# Tuning a minibinder against a putative ATPase

The starting design is a 65-residue minibinder, and its target is a putative ATPase from the spotted fever group, possibly a single domain of it.

Target: MVIFGLYYLRDKQKREVDLVITKDNQPWILVEAKVSDSTVSSSLKYFHELLKPEFSFQVIQNKQAISGSCFDKPGLWIVPAITFLSQLV

Starting design: DEEEKKASLKIKVDGEGVYMWPIRIKPKSSSSSSSSSVVVEVDGPKDVLDLDPELALALYKLVNQ

The two are predicted to dock like this:
């Protein structure tokens, strides 16, 4: 049986990720929510490289920020909220 | 630090301490699953995450499966 958890993440340097989904107490998916910033959060990129989750998503919440998907690393995505939600179903 | 002591999960990766606090997602209105909005609360160094309502609701449904 797999156990999933939902957490807020931070380190001592106050770098943070809004959401971490864990799978058996291991970071599995990181999610950083931004209103309109289309560039990758330095904190998200940092924790993606440090924790090596299966995926990391920066989700753009502002509807004016229309689709602009961009990724610098495998498993790291910048997506509109609509696109991210379609992956959950 | 006191907030770090309250972290639900603590991991150490390459000498870096990483701390995680539980998130609770609950509806703003009493007792209805048909509620149009939810609150994303953190049991840690901040109280509330300000997420898009559609994202918050989708996460609520995900964690309640």
């Amino acid at each position: 049986m797999v156990i999933f958890g939902l957490y807020y993440l931070r380190d001592k340097q106050k770098r943070e990720v809004d959401l971490v989904i864990t799978k058996d107490n291991q970071p599995w998916i990181l999610v950083e929510a931004k209103v309109s910033d289309s560039t990758v959060s330095s904190s998200l990129k940092y924790f993606h490289e440090l924790l090596k989750p299966e995926f990391s998503f920066q989700v753009i919440q502002n509807k004016q920020a229309i689709s602009g998907s961009c990724f610098d690393k495998p498993g790291l995505w910048i997506v509109p909220a609509i696109t991210f939600l379609s992956q959950l179903v | 630090d006191e907030e770090e002591k309250k972290a639900s999960l603590k991991i150490k990766v390459d000498g870096e301490g990483v701390y995680m606090w539980p998130i609770r997602i609950k509806p703003k209105s009493s007792s209805s699953s048909s509620s149009s909005s939810v609150v994303v609360e953190v049991d840690g160094p901040k109280d509330v995450l300000d997420l898009d309502p559609e994202l918050a609701l989708a996460l609520y449904k995900l964690v309640n499966q």

The binder's second strand pairs with a target strand, with binder Y19, W21 and I23 making backbone hydrogen bonds to target R10, Y8 and L6. The binder's first strand lies against target Y7, P27 and L50, and its second helix meets target L19, F84 and L85.

All structures and outcomes here come from computational prediction rather than measurement, so real binding may differ. Each trial makes one or more swaps in the reference, the best binder so far.

## Trial 1: P22K

P22K scores far below the reference. Binder P22, in the second strand, rests against target Y7, but with lysine the complex has no reliable predicted arrangement. A flexible, charged chain may suit this spot less well than a compact ring.

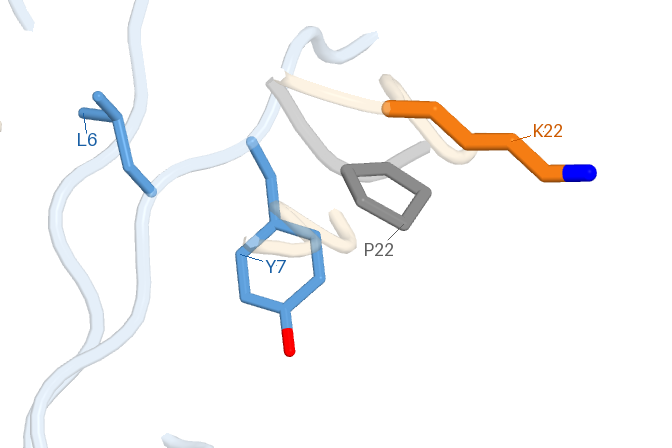
P22K overlaid on the earlier design's pose near target L6 and Y7, with the old side chain gray, the new one orange and target residues blue. Here and below, any dashes link polar atoms that lie close in one sampled model; the discussion ignores those that don't recur across predictions.

## Trial 2: E3D

E3D scores about level with the reference, which stays. Binder E3, in the first helix, only grazes target R10, and the shorter aspartate makes no lasting contact. The position appears peripheral.

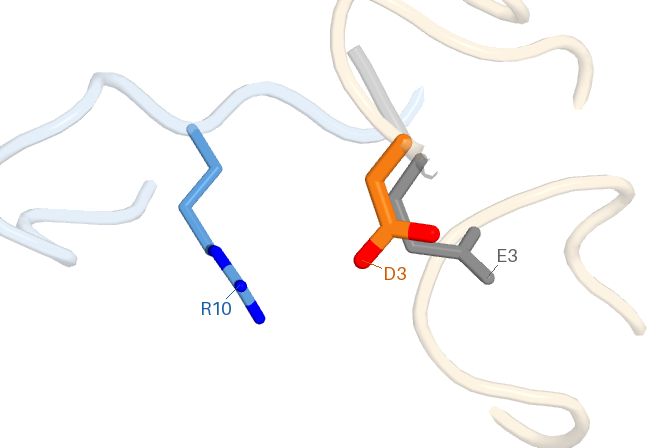
E3D with target R10.

## Trial 3: L59D

By the score, L59D is greatly inferior. Binder L59, in the second helix, lies against target L19, and the variant cannot be placed with confidence. The likely cost is burying a carboxylate against a hydrophobic surface that offers nothing to replace its water.

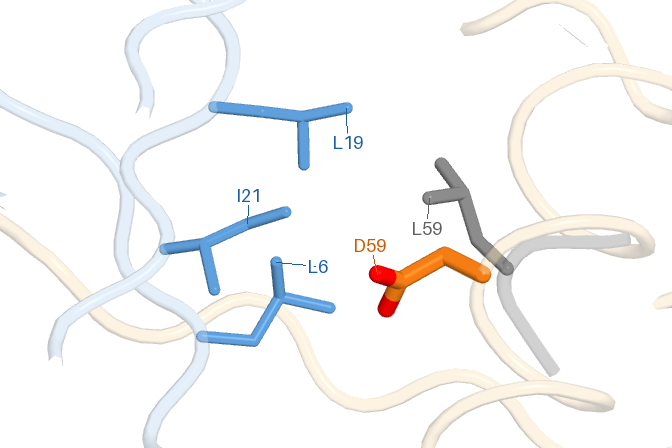
L59D overlaid on the earlier design's pose, with target L6, L19 and I21.

## Trial 4: P45W

P45W scores below the reference. The binder's loop proline fits against target Y8 and R10, whereas tryptophan only brushes them. The neighboring salt bridge from binder K46 to target E16 also disappears, suggesting that the bulky ring disturbs the loop's fit.

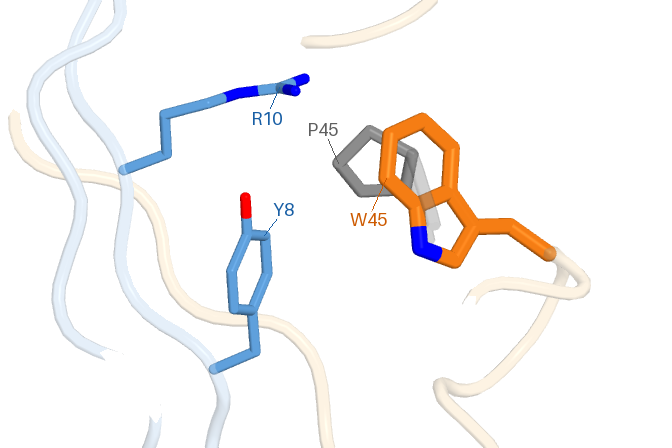
P45W with target Y8 and R10, the old binder overlaid on the new pose.

## Trial 5: I23N

The score puts I23N far below the reference. Binder I23 both pairs with the backbone of target L6 and nestles among target L6, Y7, Y8 and L19. Asparagine leaves the pose uncertain, plausibly because a small polar amide cannot fill this largely hydrophobic site.

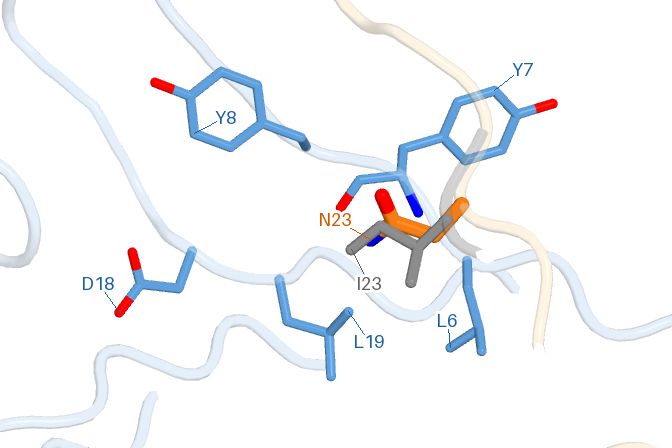
I23N among target L6, Y7, Y8, D18 and L19.

## Trial 6: L9M, P22Y, V42T and L59F

Together, L9M, P22Y, V42T and L59F roughly tie with the reference and are not kept. Binder M9 and Y22 preserve their predecessors' contacts with target Y7, while T42 loosens against target Y8. Binder F59 reaches beyond target L19 to L6, I21, V31 and F84, so that patch seems to accept a larger hydrophobe. Contacts with target P27 and L85 are lost elsewhere, and gains and losses may cancel.

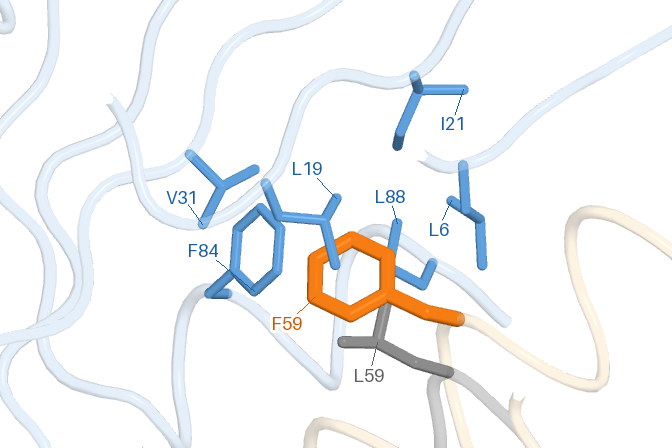
L59F among target L6, L19, I21, V31, F84 and L88.

## Trial 7: E3L, E16D, I23L and D52Q

The set E3L, E16D, I23L and D52Q is far inferior by the score, and yields no dependable pose. In the reference, binder E16 forms a salt bridge with target R15, D52 touches target Q61, and I23 sits at the strand pairing. Leucine favors strands less than isoleucine does, but no single swap can be blamed.

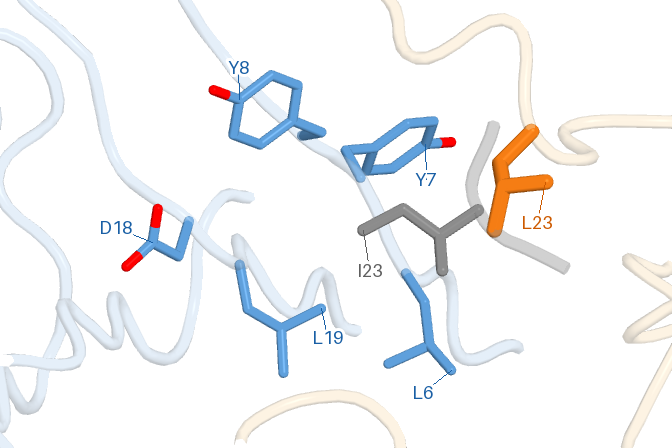
I23L among target L6, Y7, Y8, D18 and L19.

## Trial 8: E16V

E16V leaves the score about unchanged, and the reference stands. Binder E16, in the second strand, pairs with target R15 but also lies near the like charge of target D11. Valine gives up both the attraction and the repulsion and leans on target L50, apparently an even trade.

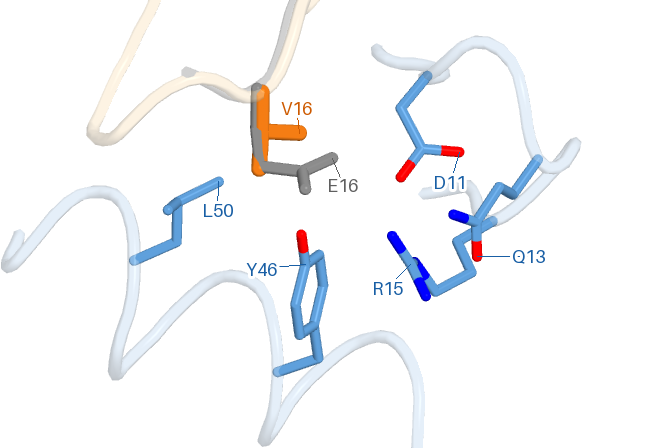
E16V with target D11, Q13, R15, Y46 and L50.

## Trial 9: E4Q, Y19E, E54Y and L62Q

Combining E4Q, Y19E, E54Y and L62Q gives a design that scores below the reference. Binder Q4 loses the salt bridge to target K12. Binder E19 keeps the backbone bond to target R10 but lacks tyrosine's packing against target K12. The two second-helix positions touch only lightly before and after, so releasing K12 is a plausible, though unisolated, cause.

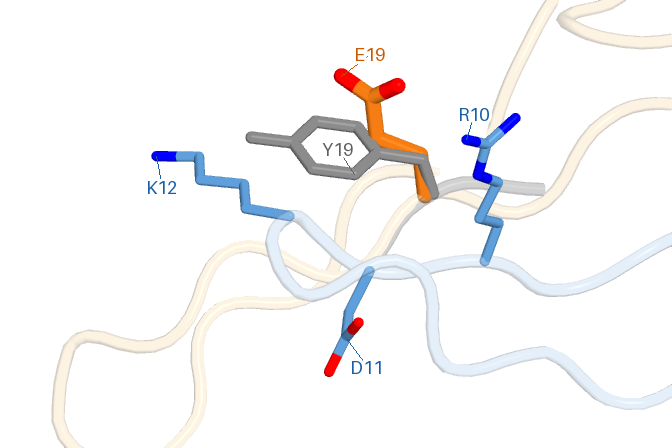
Y19E with target R10, D11 and K12.

## Trial 10: L51N

L51N is superior by the score and becomes the reference. The binder's loop leucine hardly reaches target A33 and Q61. Asparagine hydrogen-bonds to target D18, and a backbone hydrogen bond links it with target Q61. Binder K46 also gains a salt bridge to D18, although binder E4 loses its bridge to target K12. An amide probably makes better use of these polar surroundings than a loosely packed hydrophobe.

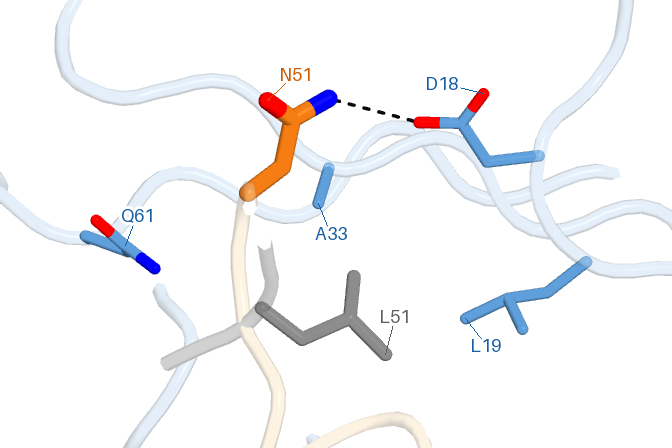
L51N with target D18, L19, A33 and Q61.

## Trial 11: M20F

M20F falls far below the reference in score. Binder M20, in the second strand, lies across target Y7, L9 and P27, and phenylalanine leaves no trustworthy pose. The rigid ring may fit poorly among its present neighbors, but the contacts do not settle this.

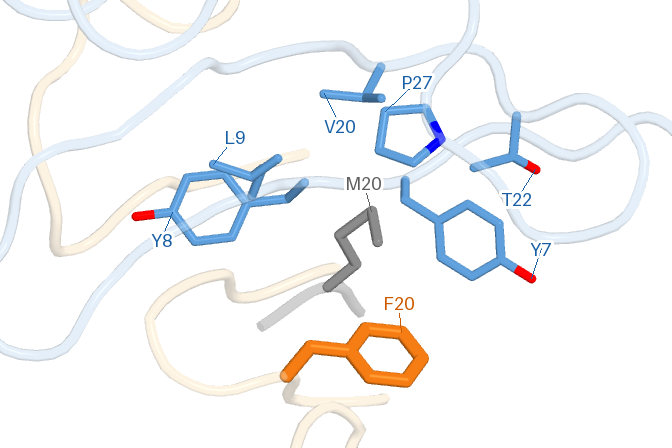
M20F overlaid on the earlier design's pose, with target Y7, Y8, L9, V20, T22 and P27.

## Trial 12: S8K, K10R, M20F and W21Y

With S8K, K10R, M20F and W21Y, the design scores above the reference and replaces it. Binder F20 covers target Y7, L9 and P27 and adds V20. Binder K8 settles on target Y7, which serine only skimmed, while position 10 still has no steady contact. Binder Y21 keeps tryptophan's backbone bond and packing with target Y8 but lets go of target R10.

Elsewhere, binder N51 now bonds to the backbone of target A33, the bridge to target K12 returns, and binder I23 loses its backbone bond. Since M20F alone scores so poorly, its effect evidently depends on the accompanying swaps, and none earns individual credit.

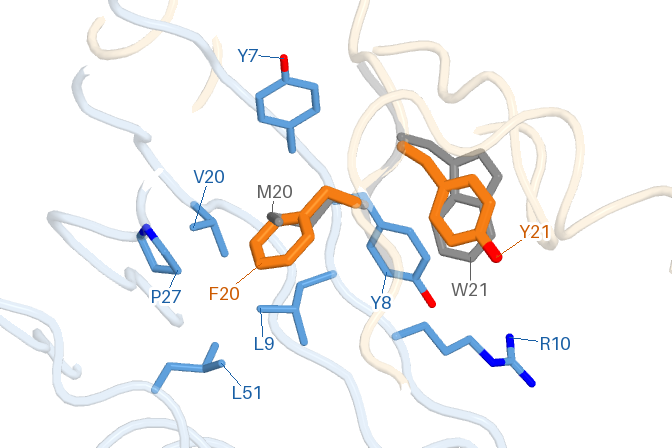
M20F and W21Y with target Y7, Y8, L9, R10, V20, P27 and L51.

## Trial 13: Y21E, L49V, N51Y and L62W

The combination of Y21E, L49V, N51Y and L62W scores far below the reference, with no convincing placement. It removes the binder's ring from target Y8, shortens a leucine touching target Y8 and D18, replaces the amide bonded to target A33, and adds bulk beside target V89. Any of these could contribute.

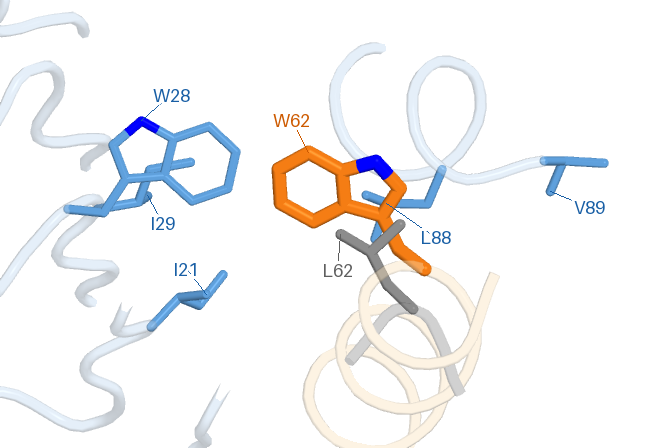
L62W with target I21, W28, I29, L88 and V89.

## Trial 14: V13M

V13M proves greatly inferior by the score. Both side chains touch target L50 from the binder's first strand, though binder V18 loses its contact with target L51. Valine's compact, strand-favoring shape may matter, but the contacts explain little of so large a drop.

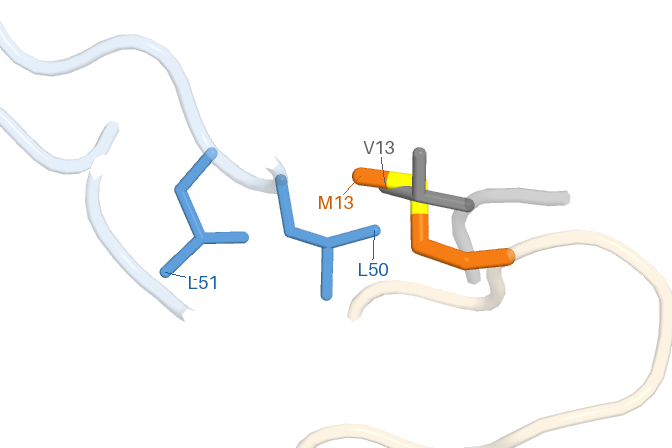
V13M with target L50 and L51.

## Trial 15: A56W

A56W also scores far below the reference. In the binder's second helix, tryptophan touches target L19 just as alanine does. Some contacts form elsewhere, but those from binder L9, V18 and N51 to target N25, L51 and A33 vanish. The large ring may be nudging the binder out of position.

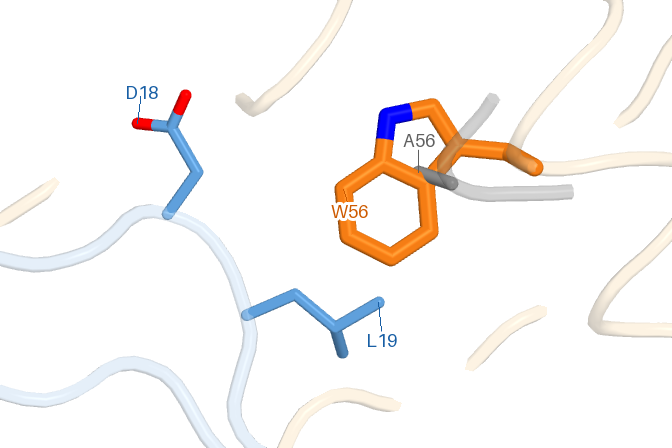
A56W with target D18 and L19.

## Trial 16: E4Y, I11Y, F20V and P45L

By the score, the variant with E4Y, I11Y, F20V and P45L is far inferior, and its pose is unresolved. It removes the acid paired with target K12, enlarges the side chain on target P27, shrinks the one spanning target Y7, L9, V20 and P27, and replaces the proline beside target Y8. These effects cannot be separated.

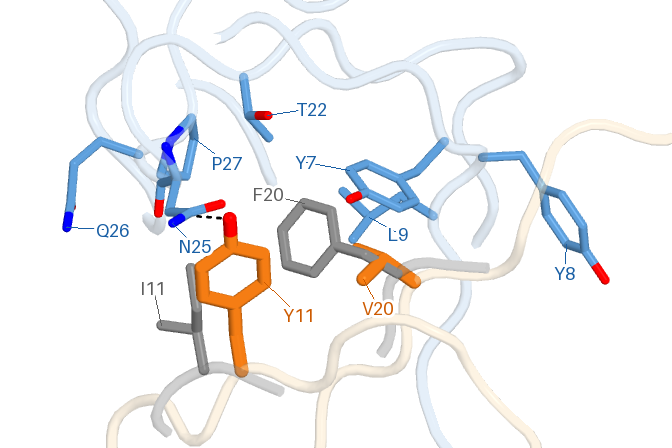
F20V and I11Y with target Y7, Y8, L9, T22, N25, Q26 and P27.

## Trial 17: L9E, F20M, P22K and N51L

Together, L9E, F20M, P22K and N51L score far below the reference. Binder E9 leaves target N25, M20 no longer covers target L9 and P27, and L51 has no stable contact to replace the bond to target A33. Binder K22 does lie against target Y7. Thinner packing and the lost hydrogen bond could both contribute.

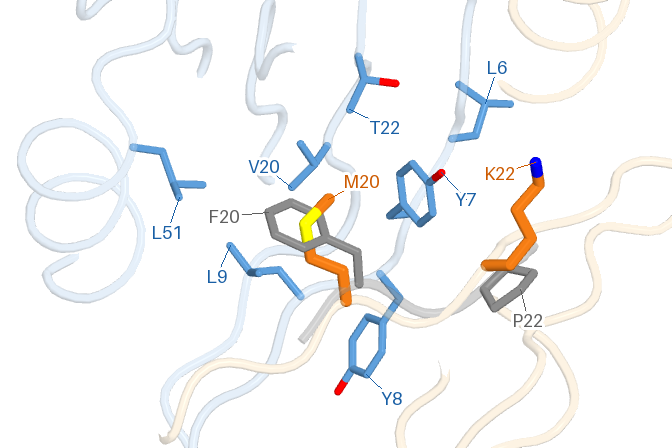
F20M and P22K with target L6, Y7, Y8, L9, V20, T22 and L51.

## What this target wants

The best design comes from trial 12 and carries S8K, K10R, M20F, W21Y and L51N. It scores far above the start, and its interface is predicted with confidence.

Final design: DEEEKKAKLRIKVDGEGVYFYPIRIKPKSSSSSSSSSVVVEVDGPKDVLDNDPELALALYKLVNQ

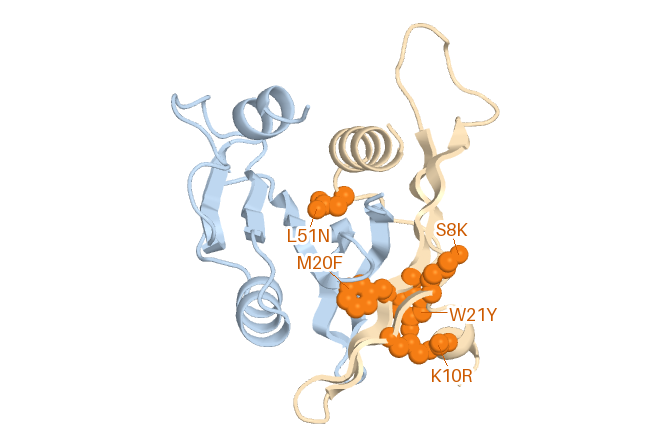
The final complex, with the target pale blue, the binder pale orange and side chains that differ from the start as orange spheres.

The predictions favor a binder strand paired with target Y8 and R10 and lined with hydrophobic side chains: aromatics at 19 and 21, isoleucine at 23, and phenylalanine at 20 only in the company of the other trial 12 swaps. Binder position 59 suits leucine, and perhaps phenylalanine, against the patch around target L19. Loop position 51 does best with asparagine, which can hydrogen-bond near target D18 and A33. Binder positions 3 and 16 show some latitude.

The predictions disfavor charge at binder positions 22 and 59, a polar amide at 23, and larger replacements for binder V13, P45 and A56. Extra bulk at those three positions reaches no new target residues and lowers the score each time.